The target was pectinesterase from Gossypium australe.

Target sequence: MPNLTFDGTAKQYGTVDSATLITESSYFVGANLNIVNTAPRPDGKMVGAQAVALRVSGDRSAFYNCKIIGFQDTLCDDRGNHFFKDCHIRGTVDFIFGSGTSLYLLLIFSMHEIL

Starting minibinder: NELIIPAMILKDAGKPPSSPIFDPNNPKHLELERLISQYFDEGASEISFDDLRKLFLELRAEAIEEMKDELSPEEIRRMLEMDPNEFIRELLKQ

Computed backbone of the complex, before any changes:
């Protein structure tokens, strides 16, 4: 599976522009992608440490069999209606956020372990 | 630790999630999956997103009704007000 990686953080770019992948077109289809923000896990003391893996801003976007990997703020559901099927979303606190609407089916969730 | 969540989850900003457990033997769940596929297929759908939302809400109401004898009114109200991240975290605790 293709790996898309970026290590941008909110301190560097602002939260929504720290994303490894940003999609803005209608009916965008992502399939079999590993979308990873590799920025370090926030420790609760650092300002601007959140780092987005995927920001979906295009209406009727769909993602199939994708991994969306980060820590805080992993998936930005910015605007529009979106669908995720057979996706693995891995994060920590508040890892899905935004003003959009998303439907999830057959989802794999996991939480990062520190220890 | 990974958890496969066999649910259909609707995250809608400022709204509690709708999350029936997905049951491939339930005709309404299969119909919802079919309608979702039509809605997201370019040039194929006459279905509005409100139609999908209504069916999600119907399925949530049925799931809550099935659990009302096991949950207090306060627990039901909390489920109806829970944000998506909190909801997912509660599922992971199971």
């Amino acid at each position: 599976m293709p790996n898309l990686t970026f290590d941008g953080t909110a301190k560097q770019y602002g939260t929504v522009d720290s994303a490894t992948l940003i999609t803005e077109s209608s009916y965008f289809v992502g399939a079999n992608l590993n979308i990873v923000n590799t920025a370090p896990r926030p420790d609760g003391k650092m300002v601007g440490a959140q780092a987005v893996a995927l920001r979906v801003s295009g209406d009727r976007s769909a993602f199939y069999n994708c991994k969306i990997i980060g820590f805080q703020d992993t998936l930005c559901d910015d605007r529009g209606n979106h669908f995720f099927k057979d996706c693995h979303i891995r994060g920590t606190v508040d890892f899905i956020f935004g003003s959009g609407t998303s439907l999830y089916l057959l989802l794999i969730f996991s939480m990062h372990e520190i220890l | 630790n990974e958890l496969i969540i066999p649910a259909m989850i609707l995250k809608d900003a400022g709204k509690p999630p709708s999350s029936p457990i997905f049951d491939p033997n339930n005709p309404k769940h299969l119909e919802l999956e079919r309608l979702i596929s039509q809605y997201f297929d370019e040039g194929a759908s006459e279905i509005s997103f409100d139609d999908l939302r209504k069916l999600f809400l119907e399925l949530r109401a049925e799931a809550i009704e099935e659990m009302k004898d096991e949950l207090s009114p306060e627990e039901i109200r909390r489920m109806l007000e829970m944000d998506p991240n909190e909801f997912i975290r509660e599922l992971l605790k199971q």

All structures and mutation effects described here came from computational prediction, not measurement.

## Trial 1: G43→I

G43→I was predicted to be strongly deleterious. This binder loop glycine had no steady contact with the target, yet with isoleucine the complex could not be modelled confidently. The loop may need a backbone shape that glycine adopts more easily.

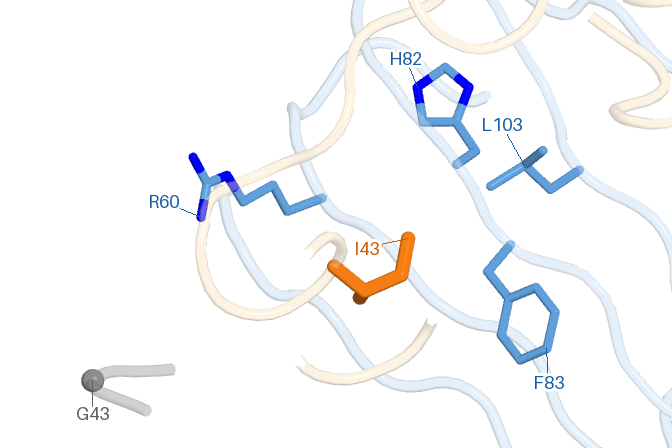
G43→I overlaid on the earlier pose, with the old residue gray, the new one orange, and target R60, H82, F83 and L103 blue. Throughout, dashed lines are the polar contacts of just the one model drawn; the text goes by what most predictions agree on, which may be fewer bonds.

## Trial 2: I4→Y

The prediction for I4→Y was deleterious. Isoleucine, in the binder's first strand, had rested against target I108. The tyrosine variant had no reliable placement, leaving the cause unclear.

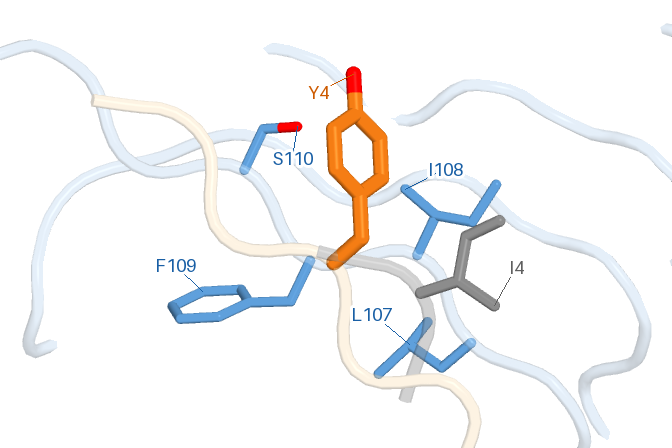
I4→Y beside target L107, I108, F109 and S110.

## Trial 3: F40→L

F40→L was predicted to be deleterious. From the binder's first helix, phenylalanine had touched target R60, S61, N81, H82 and F83. Leucine left the binding mode uncertain, perhaps because it could not cover this broad patch as a ring could.

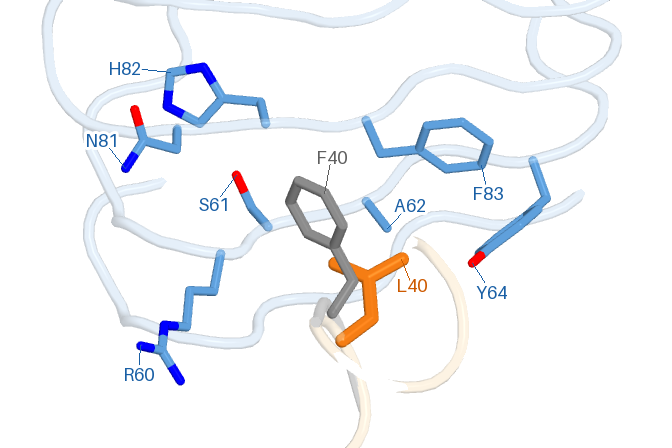
F40→L with target R60, S61, N81, H82 and F83.

## Trial 4: I4→Y, S18→R, S45→P

Together, I4→Y, S18→R and S45→P were predicted to be beneficial, and this variant replaced the starting design as the current lead. Binder position 4 switched from target I108 to L106, while positions 18 (second strand) and 45 (loop) had no steady contacts before or after.

Elsewhere, binder E46 gained a salt bridge to target R60 and binder F40 reached target A62, while binder D12 and N85 lost packing against target T101 and I96, respectively. Since tyrosine alone had been unfavorable, the gain presumably depended on one or both accompanying mutations.

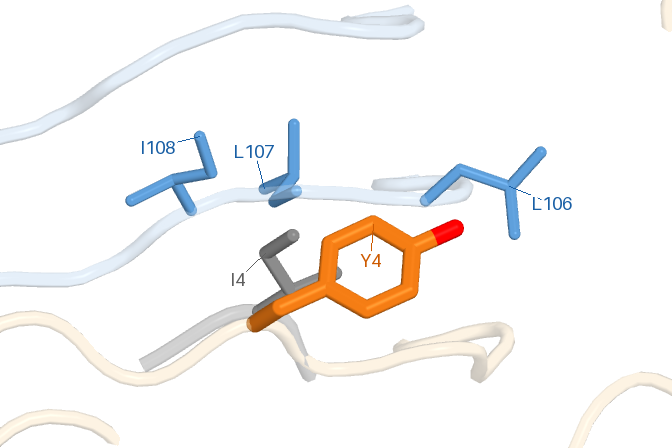
I4→Y near target L106, L107 and I108.

## Trial 5: I5→T, E33→M, S37→A

Combining I5→T, E33→M and S37→A was predicted to be severely deleterious. Binder I5 had paired its backbone with target L107 and leaned on target F109. In the binder's first helix, E33 had formed a salt bridge with target K85 and touched target L105, while S37 had no steady partner. No dependable complex emerged, possibly because hydrophobic packing and a charge pair were removed together.

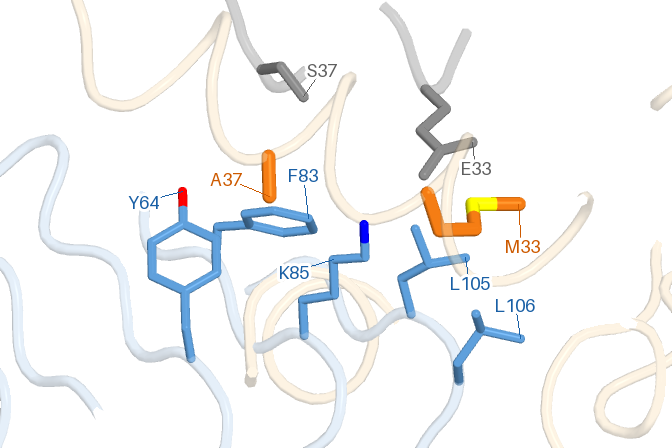
E33→M and S37→A overlaid on the earlier pose, near target F83, K85 and L105.

## Trial 6: A7→V

On the current lead, A7→V was predicted to be deleterious. This alanine in the binder's first strand had shared a backbone hydrogen bond with target L106. Valine can make the same bond, so the contacts did not explain the variant's uncertain placement.

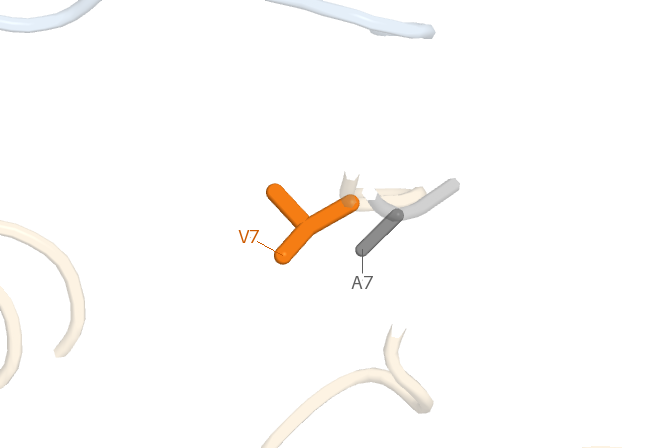
A7→V, with no target residue close enough to draw.

## Trial 7: Y39→Q

A strongly deleterious effect was predicted for Y39→Q. Tyrosine, in the binder's first helix, had lain against target R60 and hydrogen-bonded to target R60 and N81. The glutamine variant could not be docked reliably. Glutamine can also form hydrogen bonds, which suggested that the ring's reach or flat face mattered.

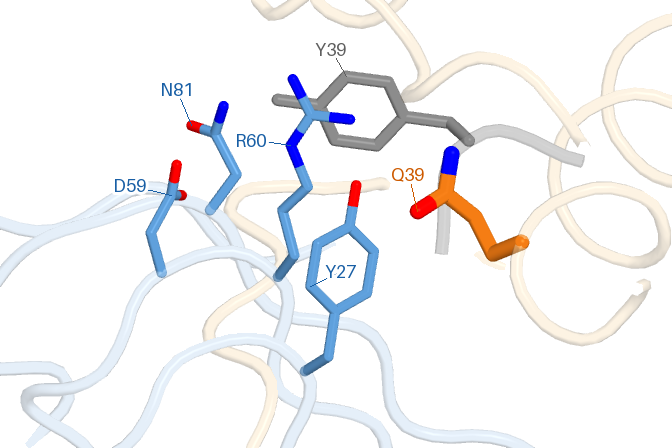
Y39→Q overlaid on the earlier pose, with target Y27, D59, R60 and N81.

## Trial 8: A7→F

A7→F was predicted to be highly deleterious. Alanine had joined the binder's backbone to target L106, whereas phenylalanine gave no trustworthy arrangement of the chains. A large ring may have crowded the paired strands.

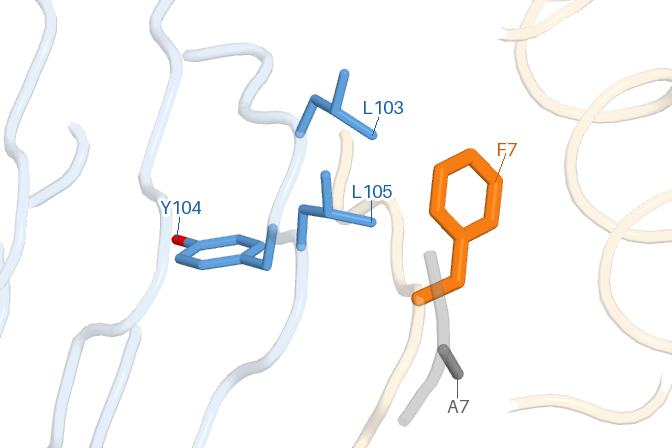
A7→F with target L103, Y104 and L105.

## Trial 9: L92→W

For L92→W, the predicted effect was strongly deleterious. Leucine, in the binder's fourth helix, had nestled against target M111. With tryptophan the binder's position became doubtful, perhaps because the rigid indole was too bulky there.

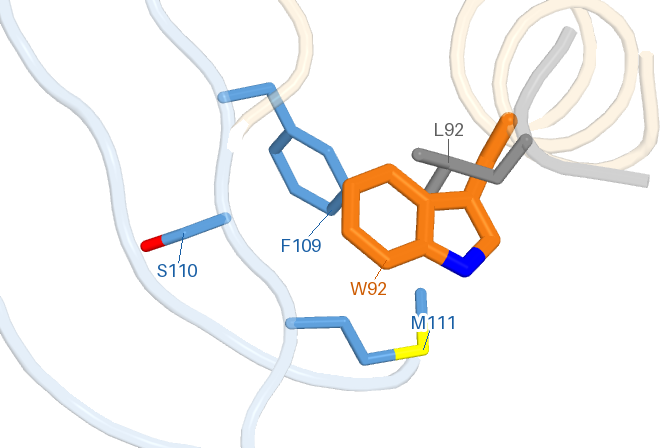
L92→W near target F109, S110 and M111.

## Trial 10: P20→M

P20→M was predicted to be strongly beneficial and joined the current lead. Neither residue at this site in the binder's second strand made steady target contact, and binder E2 and I9 lost packing against target S110 and F109, respectively. The contacts therefore did not explain the gain. Replacing proline restores a backbone NH, which may have helped the binder's own fold.

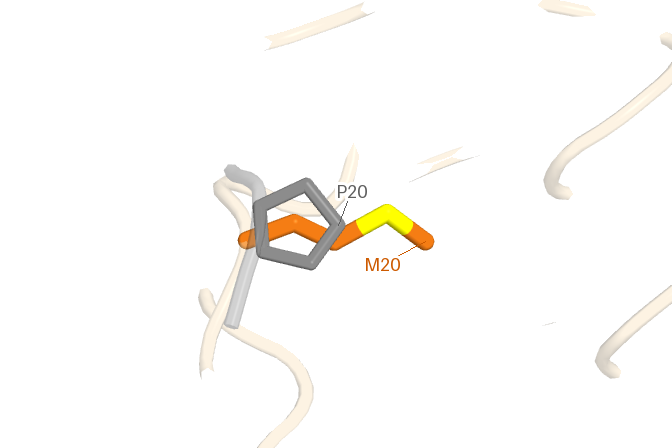
P20→M, with no target residue near enough to show.

## Trial 11: D12→K, Y39→R, G43→R

The set D12→K, Y39→R and G43→R was predicted to be severely deleterious. Binder loop residue D12 had hydrogen-bonded to target T101, binder Y39 had engaged target R60, and binder G43 had no steady partner. The variant lacked a credible binding mode. Added positive charge near target R60 was one plausible cause, as was losing the ring or the glycine.

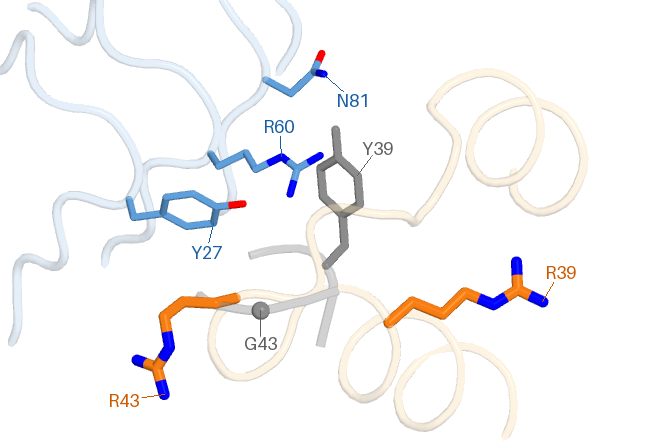
Y39→R and G43→R overlaid on the earlier pose, near target Y27, R60 and N81.

## Trial 12: I5→L

I5→L was predicted to be neutral and was not kept. Leucine preserved both the backbone hydrogen bond and the packing with target L107, although binder F22 lost contact with target L106. Either aliphatic side chain seemed to suit this strand position.

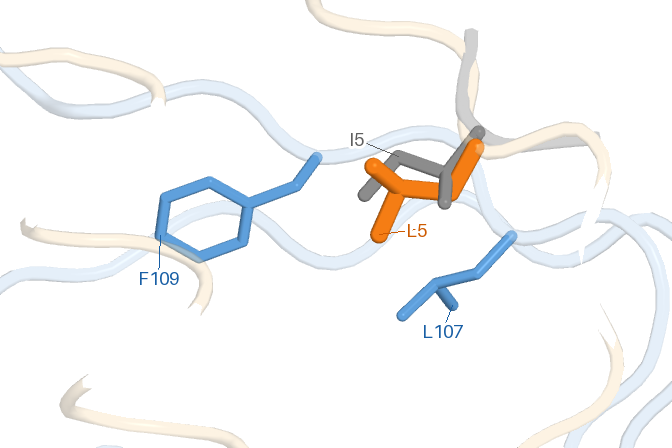
I5→L beside target L107 and F109.

## Trial 13: I36→F, P45→D, F49→T

Jointly, I36→F, P45→D and F49→T were predicted to be highly deleterious. Binder I36 (first helix) had contacted target F83 and L103, and binder F49 (second helix) had covered target N81, T101 and L103. Binder P45 had only grazed target R60. The new complex was uncertain, and enlarging one side chain while shrinking another may have spoiled the fit around target L103.

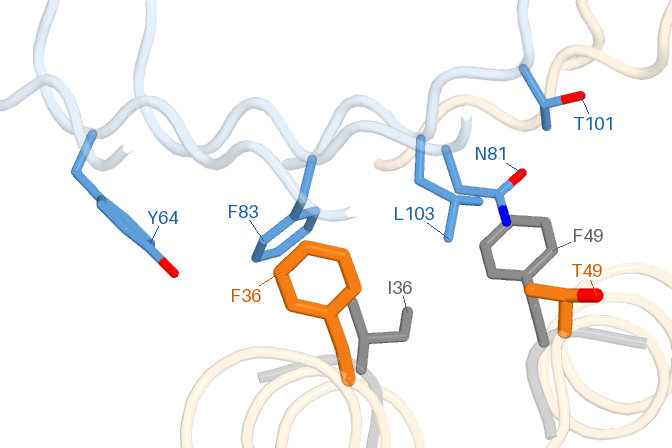
I36→F and F49→T overlaid on the earlier pose, with target N81, F83, T101 and L103.

## Trial 14: E2→R

E2→R was predicted to be deleterious. Near the binder's N-terminus, glutamate had touched target H88 and I108, and arginine kept only the latter. Binder F22 also lost target L106. A new backbone bond from binder N1 to target M111, and packing of binder P84 against target F109, apparently did not compensate.

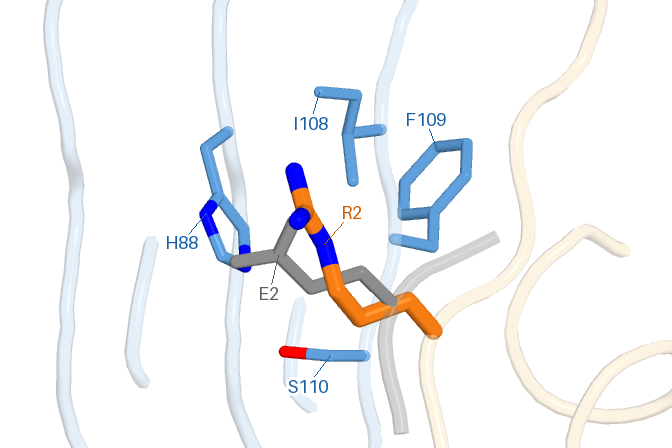
E2→R with target H88, I108, F109 and S110.

## Trial 15: A7→Q, I36→F, I88→W

The prediction for A7→Q, I36→F and I88→W was strongly deleterious. Binder A7 had paired with target L106, binder I36 had met target F83 and L103, and I88 in the binder's fourth helix had sat against target F95 and F109. All three replacements were larger, so crowding might explain why no convincing complex resulted.

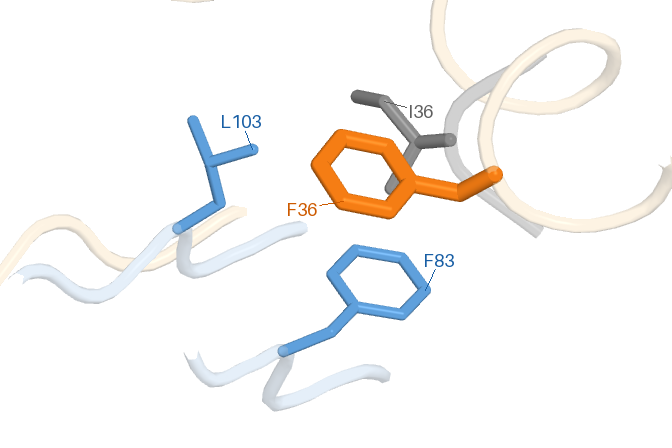
I36→F overlaid on the earlier pose, beside target F83 and L103.

## Trial 16: A7→V

A7→V was predicted to be beneficial this time and entered the current lead. Valine kept the backbone bond to target L106 and added hydrophobic contact with target I108. Meanwhile, binder I5 lost its backbone bond to target L107, and binder E2 and F22 lost packing with target I108 and L106, respectively.

Valine's branched side chain suits strands, but the same mutation had been unfavorable in trial 6. Only P20→M separated the two backgrounds, so the benefit appeared to depend on it.

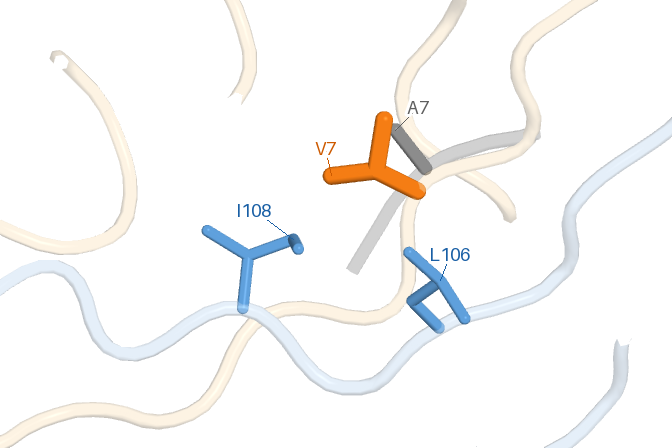
A7→V with target L106 and I108.

## Trial 17: A13→L, N85→D, L91→F

A13→L, N85→D and L91→F together were predicted to be severely deleterious. Binder loop residue A13 had touched target S99. In the binder's fourth helix, N85 had lain against target D94 and F95 and hydrogen-bonded to the target backbone at F95 and I96, while binder L91 met target I108. The variant could not be placed with confidence. Aspartate lacks asparagine's hydrogen-bond donor and might repel target D94, though the two bulkier residues could also have interfered.

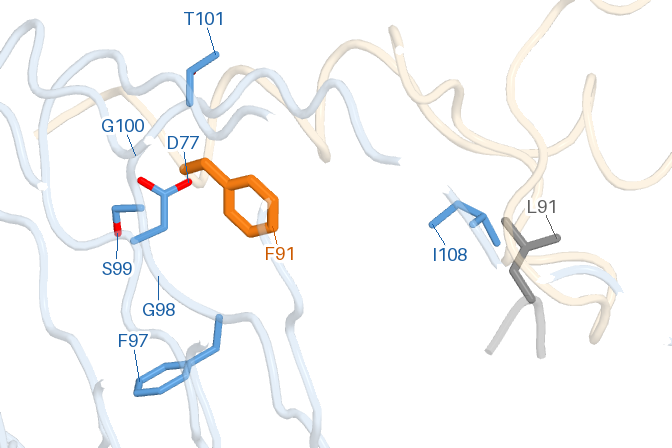
L91→F overlaid on the earlier pose, with target residues including F97, S99 and I108.

## Trial 18: N26→D, E46→S, L91→R

A strongly deleterious outcome was predicted for N26→D, E46→S and L91→R. Binder loop position 26 had no steady target contact in either form. Serine at binder position 46 gave up the salt bridge to target R60, and arginine at 91 lost the hydrophobic contact with target I108. Either loss could have contributed.

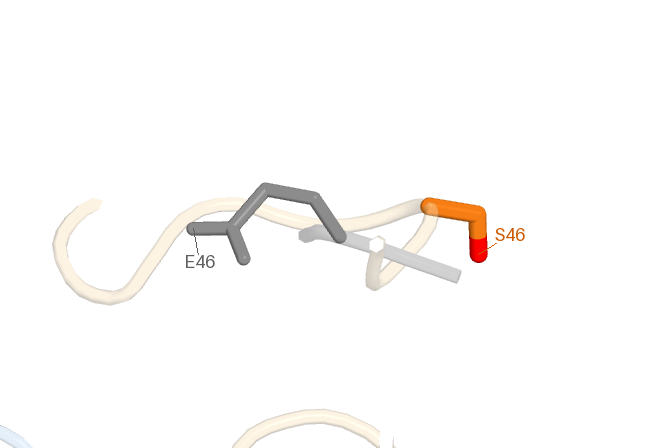
E46→S, with the old binder overlaid on the new pose and no target residue close enough to draw.

## Trial 19: E42→R

E42→R was predicted to be neutral, leaving the current lead unchanged. This binder loop residue still rested on target Y27 and gained a hydrogen bond to the backbone of target S26, while the backbone of binder Y39 gained one to target R60. The site seemed to tolerate either charge.

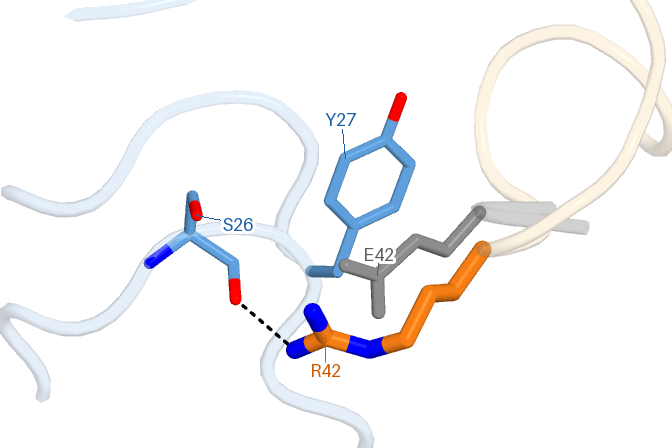
E42→R beside target S26 and Y27.

## Final design

The best design carried I4→Y, A7→V, S18→R, P20→M and S45→P, which together were predicted to be strongly beneficial relative to the start.

Final sequence: NELYIPVMILKDAGKPPRSMIFDPNNPKHLELERLISQYFDEGAPEISFDDLRKLFLELRAEAIEEMKDELSPEEIRRMLEMDPNEFIRELLKQ

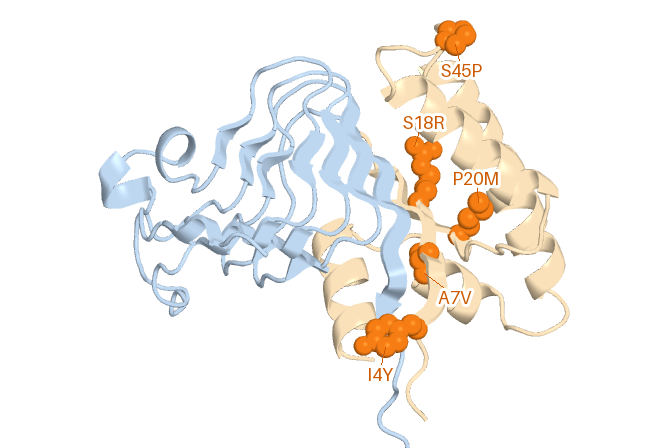
The whole final complex, with the target pale blue, the binder pale orange and side chains that differ from the start as orange spheres.

## What the predictions favored

The predictions favored a largely hydrophobic binder strand paired along the target's backbone. In the final model, binder L3, I5, V7, I9 and K11 bonded to target S110, I108, L106, Y104 and S102, respectively, and the lysine also formed a salt bridge with target D77. Binder position 5 accepted isoleucine or leucine. Position 7 disfavored phenylalanine and benefited from valine only once methionine had replaced binder P20.

Beside the strand, the favored binder kept aromatic Y39 and F40 around target R60 and N81, with glycine at loop position 43. It also retained hydrophobic I36 and F49 over target L103, acidic E33 and E46 opposite target K85 and R60, an amide at N85 for the target backbone, and aliphatic I88 and L91 against target F95 and I108. The evidence for this latter group was weaker, because its members were mutated only in combinations.

Changes to avoid on the binder were removing the rings at 39 or 40, placing a bulky residue at 43, and introducing arginine at 2 or tryptophan at 92.